# Antibody substitutions against ribosomal protein L22

The target was L22, a protein of the 50S ribosomal subunit.

Target sequence: MEANAIAKFIHMSPRKVRLVASLVRDLSIVEARKQLAFSKKAAAKPVLKVVNSAVANAGENVDLENTYVIEIFVDEGPTIKRHMPRAHGRSAAIRKRTSHISVKIGDKEEKIVTQEK

The binder was an antibody Fv, with heavy (HC) and light (LC) chains each numbered sequentially.

Starting design: VH: QVQLPESGPRLVKPSETLSLTCSVSGESISSGGRAWTWIRQHPGKGLEWIGNIYYSGITFYSPSLKTRLTISIDTSKNQFYLRLNSATAADTAVYYCARHRGSSSGGSSSGGGGLVWGQGTTVTVSS VL: DIVMTQSPLSLPVTPGEPASISCRSSQSLEIFDGINILDWYLQKPGQSPQLLIYLASNRDSGVPDRFSGSGSGTYFTLKISRVEAEDVGVYYCMQDKTEEITFGQGTKVEIK

A model of the two together, with the target as the first chain:
């Protein structure tokens, strides 16, 4: 069994999200959900959401204790530039970092997935 | 300047596998933040997304093609591939490879939207 | 999935006159801070598509300023202030907010 999910345009820097993503890599879904539910890090919410999306994409009757976070990647999304009005008709540039979170879940044997070399 | 030439057989017989290669030049396919994309266009019709692959090997497929579709990547050759099993005449189209414009090194393209397209290759499925 | 609907599907124009194309999405394309994940492409005859507008309103590098994009949420517009002969082709809107990328049906712009 294998299922993928992605959460795009998360309003959080990739560095912050990667710290949380690393905690759940290779964990069972049960253990990953536990780690994320008790985490005080802001990035735990979007990571948990994408893990749950992958479980939903896997369909009915998923054996959560024997299904694992096979791969989780945090990619840099676009940096979005905005201008904020300031006094005297001036504006200032602000930069909004974004992240994309990609997850693959499956059985341990599915970690050997097709990537040609 | 990134280039994305597509290659593969121009004629495919029904029931055989349609196989295409996208050869990426001007950029490493291992660059983070990139989705490597296949899109097709049937004769006289609009654009249809086929699927994405990330350098990690994670894929997302169009639901209508998912059961027949494999997209794979070879970072050492700087290439990614399309395989569509059990080809039919309905698979006759121009096939494009493409890359999402974002940059992992600083978002220089403000917003990171958009695709960079290859030239396209016509594949005909017929007896 | 997000369905993208363009209007009109065919747009004959006289050179020098304005043109306007609309794109409607079945769901909001907004993420945060008024940012909308909507791109516009032009496919000239015999060519692959090329990017015109990204994030609803930003012109890609090298795109003439006669092209402008606007809109938010579920309704977007591409405007050409003065159509030129090289602007003929099929225009597509595209959303990339979700894992499934979807395109509008295309608007064929041609000289009448």
């Amino acid at each position: 069994m294998e299922a993928n999910a992605i959460a795009k345009f998360i309003h959080m820097s990739p560095r912050k999200v990667r710290l949380v993503a690393s905690l759940v890599r290779d964990l069972s879904i049960v253990e990953a959900r536990k780690q994320l539910a008790f985490s005080k890090k802001a990035a735990a919410k979007p990571v948990l959401k994408v893990v749950n999306s992958a479980v939903a994409n896997a369909g009915e009757n998923v054996d959560l204790e024997n299904t694992y976070v096979i791969e989780i990647f945090v990619d840099e999304g676009p940096t979005i530039k905005r201008h904020m009005p300031r006094a005297h008709g001036r504006s200032a540039a602000i930069r909004k970092r974004t992240s994309h979170i990609s997850v693959k879940i499956g059985d341990k044997e599915e970690k050997i997935v097709t990537q040609e070399k | 300047q990134v280039q994305l030439p597509e290659s593969g057989p121009r004629l495919v017989k029904p029931s055989e596998t349609l196989s295409l290669t996208c050869s990426v030049s001007g950029e490493s396919i291992s660059s983070g933040g990139r989705a490597w994309t296949w899109i097709r266009q049937h004769p006289g019709k609009g654009l249809e997304w086929i699927g994405n692959i990330y350098y990690s090997g994670i894929t997302f497929y169009s639901p209508s093609l998912k059961t027949r579709l494999t997209i794979s990547i070879d970072t050492s050759k700087n290439q990614f591939y399309l395989r569509l099993n059990s080809a039919t005449a309905a698979d006759t189209a121009v096939y494009y490879c493409a890359r999402h414009r974002g940059s992992s090194s600083g978002g220089s393209s403000s917003g990171g939207g958009g695709l960079v397209w290859g030239q396209g290759t016509t594949v005909t499925v017929s007896s | 999935d997000i369905v993208m609907t363009q209007s009109p599907l065919s747009l004959p124009v006289t050179p020098g006159e304005p043109a306007s194309i609309s794109c409607r999405s079945s769901q909001s394309l907004e993420i945060f801070d008024g940012i909308n994940i909507l791109d516009w492409y032009l496919q000239k005859p015999g060519q692959s598509p090329q990017l015109l507008i990204y994030l609803a309103s930003n012109r890609d590098s090298g795109v003439p300023d006669r092209f402008s994009g606007s809109g938010s949420g579920t309704y977007f517009t591409l405007k050409i202030s003065r159509v030129e002969a090289e602007d003929v082709g099929v225009y597509y809107c595209m959303q990339d907010k979700t894992e499934e990328i979807t395109f509008g049906q295309g608007t064929k712009v041609e000289i009448k």

The site on L22 lay mostly on strands, with exposed hydrophobic residues (Ile6, Phe9, Phe73, Ile80), acids (Glu71, Asp75, Glu76) and bases (Lys8, Arg82, Lys96). All structures and binding outcomes were computed, not measured.

## CDR-L1 and the heavy-chain loops

Trial 1 made LC Gly34Phe in CDR-L1, where the glycine grazed target Arg82. In the prediction, the substitution appeared detrimental to binding. The new ring lay against target Ile80 and Arg82, but LC Phe32 lost contact with target Lys96 and LC Asp33 lost its salt bridge to it. The added bulk may have displaced its neighbors in the loop. The starting design remained the current lead.

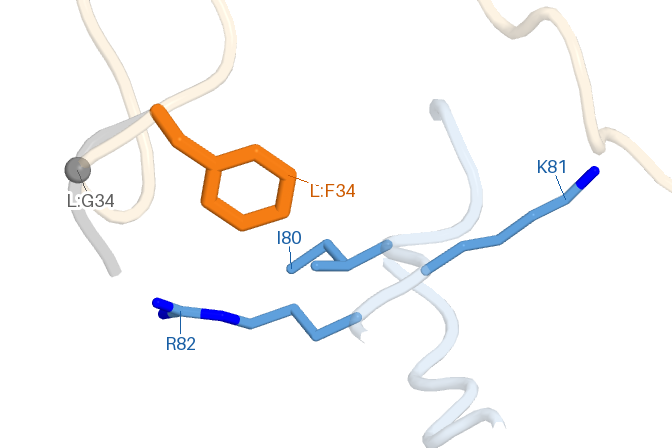
LC Gly34Phe with target Ile80, Lys81 and Arg82; the old side chain is gray, the new one orange and the target's residues blue. Each close-up shows one of several predicted models, with close polar atoms joined by dashes; some don't hold up in repeat predictions, and the text doesn't count them.

Trial 2 made HC Tyr55Arg in CDR-H2, where the tyrosine had no consistent target contact. This improved predicted affinity, and the variant became the current lead. The arginine formed a salt bridge with target Asp75 and rested against Phe73, while HC Ile58 gained contact with target Glu71. A long cationic side chain could reach both the acid and the ring, which apparently outweighed repulsion from nearby target Arg18.

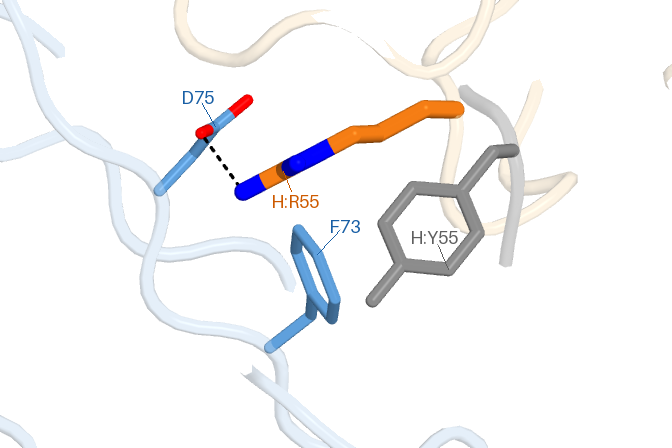
HC Tyr55Arg with target Phe73 and Asp75.

Trial 3 combined HC Ile58Arg and Gly111Met with LC Lys97Asp and Thr98Asp. HC Ile58 had sat against target Asn4, Glu71, Ser102 and Lys104, and HC Gly111 had brushed Pro78. LC Lys97 had grazed target Lys8 and Phe9, and LC Thr98 had made a backbone hydrogen bond to Lys8. For predicted binding, this was a large step backward from the current lead. No reliable binding arrangement emerged. Putting a charge in the isoleucine's place was a plausible cause, but was not isolated.

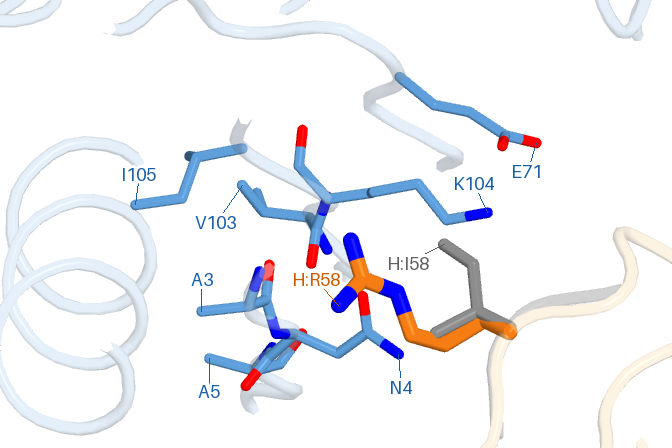
HC Ile58Arg laid onto the earlier design's pose, with target Asn4, Glu71 and Lys104.

Trial 4 made HC Trp36Tyr in CDR-H1, at a position with no lasting target contact. The variant was predicted to bind worse. The tyrosine made no lasting contact either, so the interface offered no explanation; the larger ring may have supported the antibody's own loops.

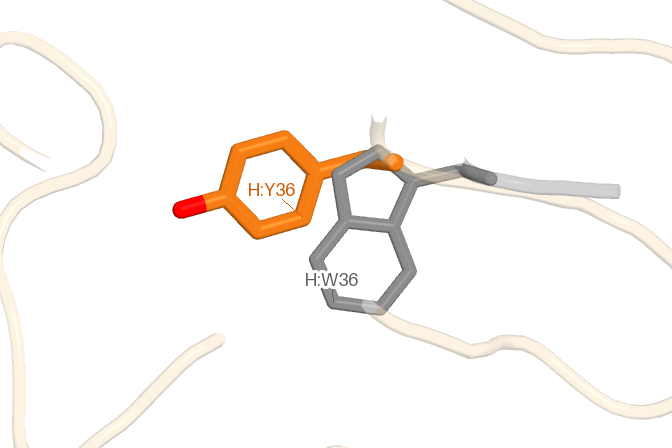
HC Trp36Tyr, with no target residue close enough to be drawn.

Trial 5 made HC Ser104Lys in CDR-H3, where the serine had no steady partner on the target. According to the model, binding was essentially unaffected, and the current lead was kept. The lysine also found no partner, suggesting that a charge near the acidic patch added little unless it paired.

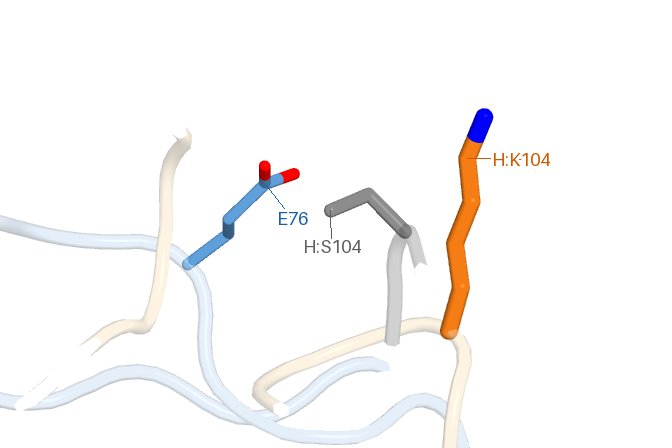
HC Ser104Lys with target Glu76.

## Ring and branched side chains in CDR-H2 and CDR-L1

Trial 6 combined HC Tyr54Met and Ile58Tyr with LC Phe32Asn and Glu99Asn. HC Tyr54 had covered target Ile6, and HC Ile58 had occupied its patch between Asn4 and Lys104. LC Phe32 had rested on target His11, Lys96 and Thr98, and LC Glu99 had skimmed Ala5, Ile6 and Asn57. If these substitutions were made, binding would be expected to suffer severely. The model could not place the antibody with confidence. Nonpolar contacts on both chains had changed together, so no single cause could be assigned.

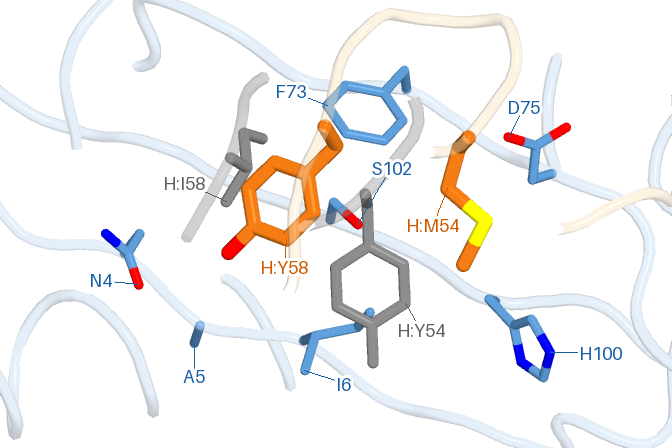
HC Ile58Tyr and Tyr54Met with target Asn4, Ile6, Phe73 and Ser102.

Trial 7 made LC Phe32Ser alone, removing the ring that met target His11, Lys96 and Thr98. It appeared highly detrimental to predicted binding. The serine only grazed target His11 and Ile80, and LC Asp33 lost its salt bridge to target Lys96. The broad ring probably both covered this surface and helped hold the lysine beside the aspartate.

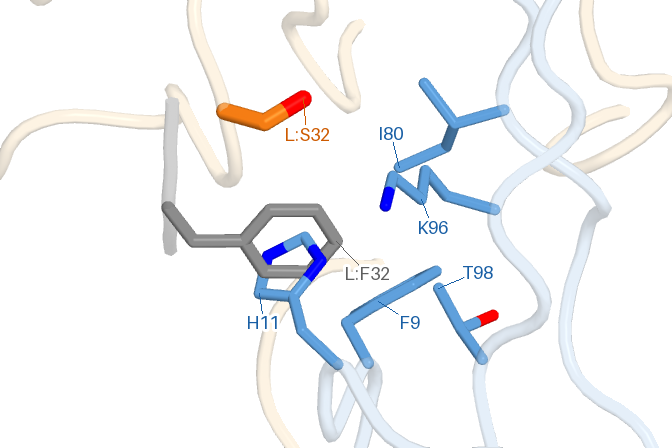
LC Phe32Ser with target His11, Ile80, Lys96 and Thr98.

Trial 8 combined HC Gly33Trp, Ile58His and Ser108Leu with LC Asp33Glu. HC Gly33 had made a backbone hydrogen bond to target Asp75, HC Ile58 had held its usual patch, and HC Ser108 had brushed target Lys81 and Arg95. LC Asp33 had formed salt bridges with target Arg82 and Lys96. The set greatly weakened predicted affinity and gave no trustworthy complex. Every new side chain was larger, so crowding was possible, though its source could not be identified.

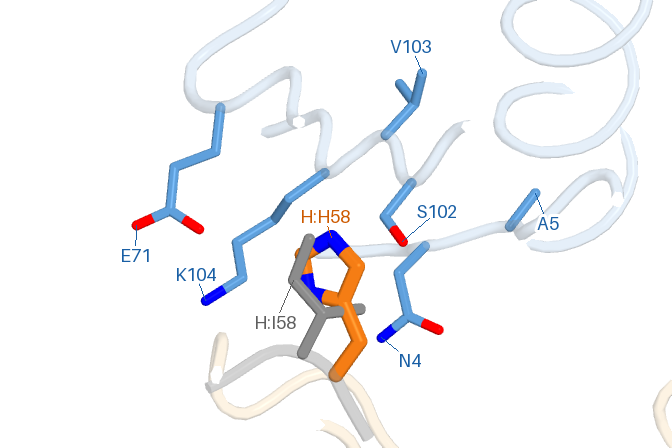
HC Ile58His with target Asn4, Glu71, Ser102 and Lys104.

## Around target Phe73, Asp75 and Glu76

Trial 9 made HC Gly33Arg alone, at the CDR-H1 glycine whose backbone bonded to target Asp75. In terms of predicted binding, it fell far behind the current lead. The arginine formed a salt bridge with target Glu76, but the bond to Asp75 disappeared. The loop probably had too little room for a large side chain, even one of complementary charge.

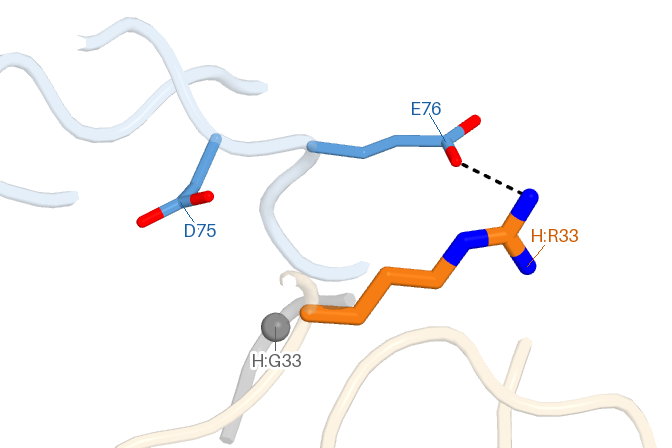
HC Gly33Arg with target Asp75 and Glu76.

Trial 10 combined HC Gly33Ala, Tyr54Gln and Gly112Ser with LC Asp33Asn. The old residues had, respectively, bonded to target Asp75, covered Ile6, made no steady contact, and paired with Arg82 and Lys96. The variant was predicted to bind about equally well and was not carried forward. HC Ala33 lost the hydrogen bond, and the other new residues touched the target only lightly. Meanwhile HC Arg34 gained contact with target His100, though near the like charge of Lys8, and HC Arg55 no longer sat close to target Arg18. These shifts may have offset the losses. Neither the Asp75 backbone bond nor the LC Asp33 salt bridges seemed indispensable.

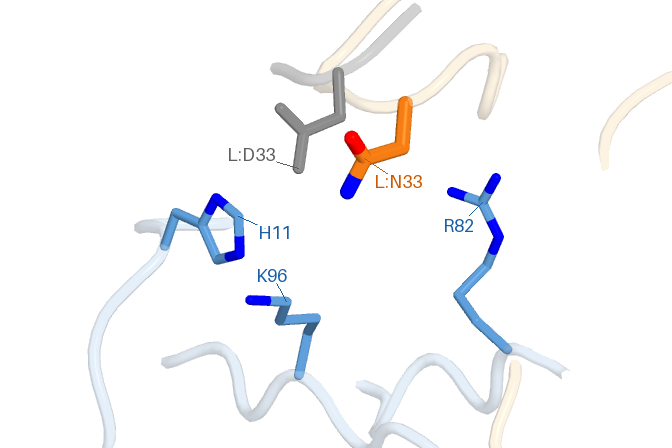
LC Asp33Asn with target His11, Arg82 and Lys96.

Trial 11 combined HC Gly32Ser and Arg55Ser with LC Lys97Leu and Glu99Val. HC Gly32 had skimmed target Asp75 and Glu76, and HC Arg55 had engaged Phe73 and Asp75. The two LC residues, in CDR-L3, had made only glancing contacts around target Ile6 and Phe9. According to the model, binding decreased. The antibody shifted, with LC Leu97 settling on target Phe9 and LC Val99 on Ile6, while HC Ser55 made no steady contact. Losing the arginine was the likeliest cost, given trial 2.

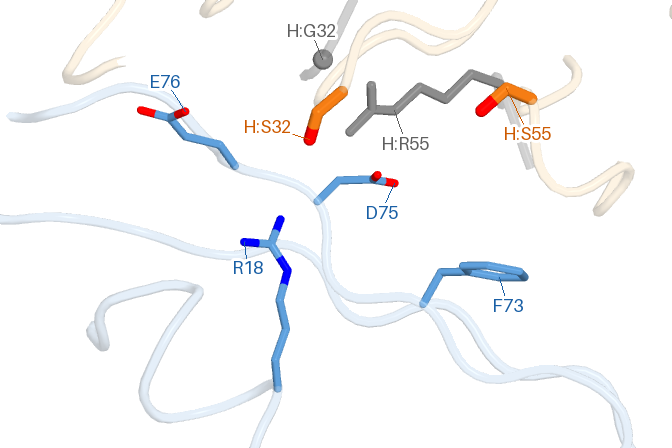
HC Arg55Ser and Gly32Ser with target Arg18, Phe73, Asp75 and Glu76.

Trial 12 combined HC Ser56Ile and Gly111Ala with LC Asp33Glu and Asp96Glu. HC Ser56 had lain against target Phe73, and HC Gly111 had brushed Pro78. LC Asp33 had paired with target Arg82 and Lys96, and LC Asp96 had made a backbone hydrogen bond to Lys8. With these substitutions, modelled binding was badly compromised. The antibody moved, and HC Ile56 met target Glu71, Ser102 and Lys104 instead of Phe73. LC Glu96 kept its bond, but HC Arg55 and LC Glu33 lacked the earlier salt bridges. The bulkier isoleucine may have pushed CDR-H2 out of register, though it was not tested alone.

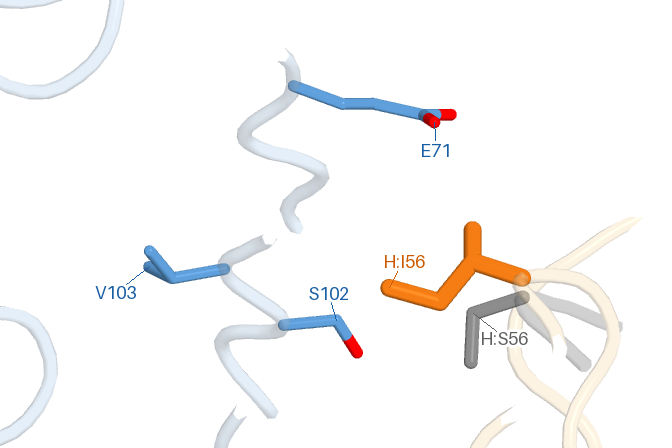
HC Ser56Ile with the old binder laid onto the new pose, beside target Glu71, Ser102 and Val103.

## CDR-H3, CDR-L3 and neighboring loops

Trial 13 combined HC Thr59Pro, Ser103Gly, Ser105Gly and Gly106Asp. Thr59, in CDR-H2, had made a backbone hydrogen bond to target Asn4. In CDR-H3, Ser103 had skimmed target Glu76 through Thr79, and the other two had no steady contact. The set appeared beneficial to predicted binding and became the current lead. HC Pro59 kept the bond, HC Gly103 still touched lightly, HC Gly105 and Asp106 remained unengaged, and LC Glu99 settled against target Ile6. Proline may have stiffened CDR-H2, or the glycines may have let CDR-H3 relax, but the contacts singled out no substitution.

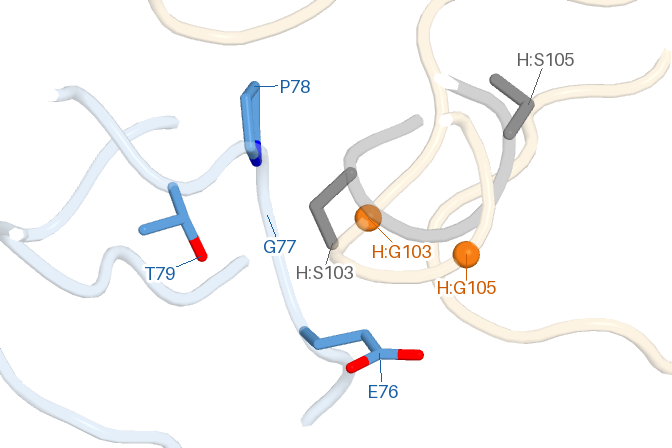
HC Ser103Gly and Ser105Gly with target Glu76, Gly77, Pro78 and Thr79.

Trial 14 combined HC Tyr54Ile, Ser104Tyr and Ser108Gln with LC Glu99Arg. HC Tyr54 and LC Glu99 had both contacted target Ile6, HC Ser104 now had a hydrogen bond to target Glu76, and HC Ser108 had no steady partner. The set weakened predicted affinity. HC Ile54 met target Phe73 instead of Ile6, HC Tyr104 traded the hydrogen bond for contact with Pro78, and LC Arg99 stayed on Ile6. The lost bond, or the added positive charge near target Lys8, could have contributed.

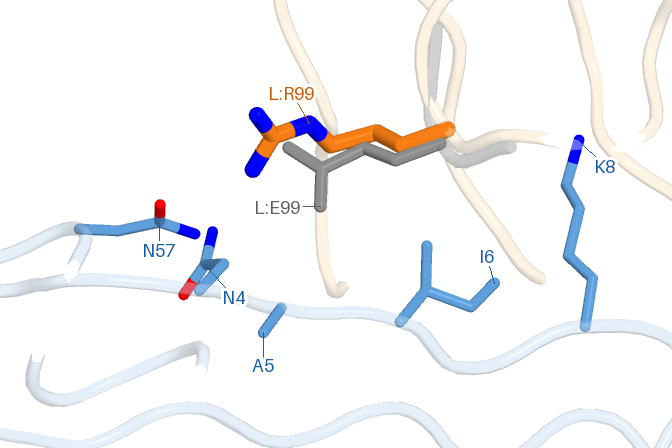
LC Glu99Arg with target Ile6, Lys8 and Asn57.

Trial 15 made LC Lys97Ile, where the lysine grazed target Lys8 and Phe9. In terms of predicted binding, it was neither a gain nor a loss, and the current lead stood. The isoleucine touched the same residues just as lightly, and LC Glu99 eased off target Ile6. This side chain seemed too peripheral for added hydrophobicity to help.

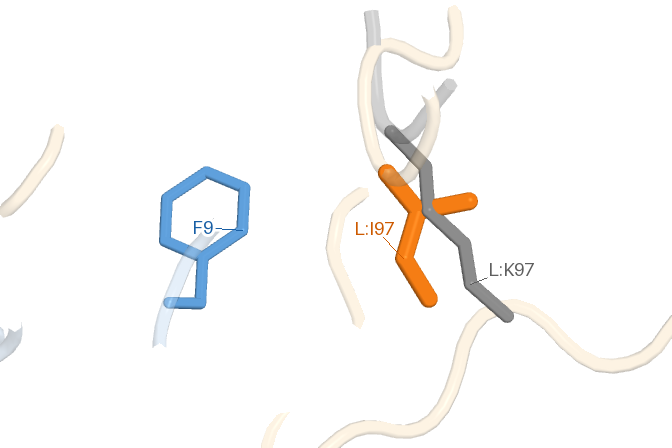
LC Lys97Ile with target Phe9.

Trial 16 combined HC Ile58Leu, Ser108Arg and Ser109Asp with LC Phe32Leu. HC Ile58 had contacted target Asn4, Glu71, Ser102 and Lys104, LC Phe32 had covered His11, Lys96 and Thr98, and neither serine had a steady partner. The variant was predicted to bind far worse. HC Leu58 lost target Asn4, and LC Leu32 retained only His11. The salt bridge from LC Asp33 to target Lys96 broke, and the new CDR-H3 charges found no partners. As in trial 7, losing the ring probably mattered, suggesting that hydrophobicity could not replace shape.

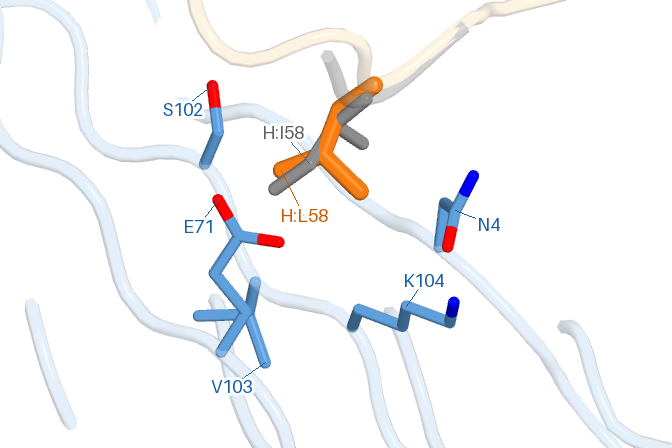
HC Ile58Leu with target Asn4, Glu71, Ser102 and Lys104.

## What the L22 surface favored

The best design came from trial 13 and carried HC Tyr55Arg, Thr59Pro, Ser103Gly, Ser105Gly and Gly106Asp. It had a confidently modelled interface and was predicted to bind better than the starting design.

Final design: VH: QVQLPESGPRLVKPSETLSLTCSVSGESISSGGRAWTWIRQHPGKGLEWIGNIYRSGIPFYSPSLKTRLTISIDTSKNQFYLRLNSATAADTAVYYCARHRGGSGDGSSSGGGGLVWGQGTTVTVSS VL: DIVMTQSPLSLPVTPGEPASISCRSSQSLEIFDGINILDWYLQKPGQSPQLLIYLASNRDSGVPDRFSGSGSGTYFTLKISRVEAEDVGVYYCMQDKTEEITFGQGTKVEIK

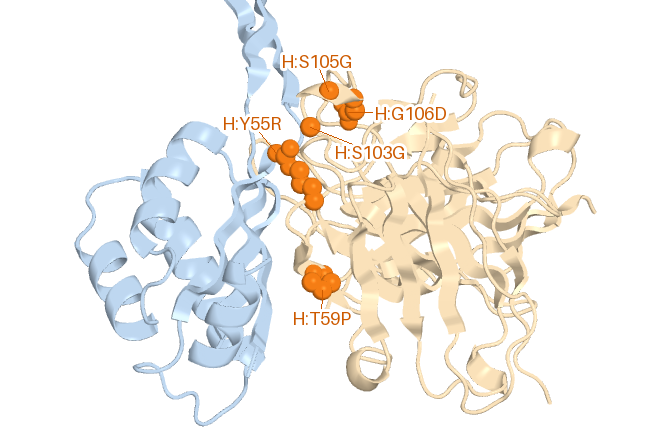
The whole final complex, with the target pale blue, the binder pale orange and side chains that differ from the start as orange spheres.

The predictions most clearly favored arginine at HC 55, reaching target Asp75 and Phe73, and an aromatic ring at LC 32, against target His11, Lys96 and Thr98. They also favored a small residue at HC 33 and keeping HC Trp36. HC Ile58 and Ser56 looked worth preserving, although their replacements fared badly only in combinations. The trial 13 substitutions were supported only as a group.

The rest of the modelled interface placed HC Tyr54 and Phe60 on target Ile6, LC Ile31 and Ile37 on Phe9, and LC Ile35 on Ile80. Backbone hydrogen bonds joined HC Pro59 to target Asn4, and LC Asp96 and Thr98 to Lys8. LC Asp33 paired with target Lys96; asparagine there was tolerated in one combination, whereas both combinations containing glutamate did much worse.

The predictions argued against bulky side chains at HC Gly33 or LC Gly34, even when they made new contacts, and against giving up the ring of LC Phe32. Added charge was favored where it reached a partner while leaving the existing fit intact.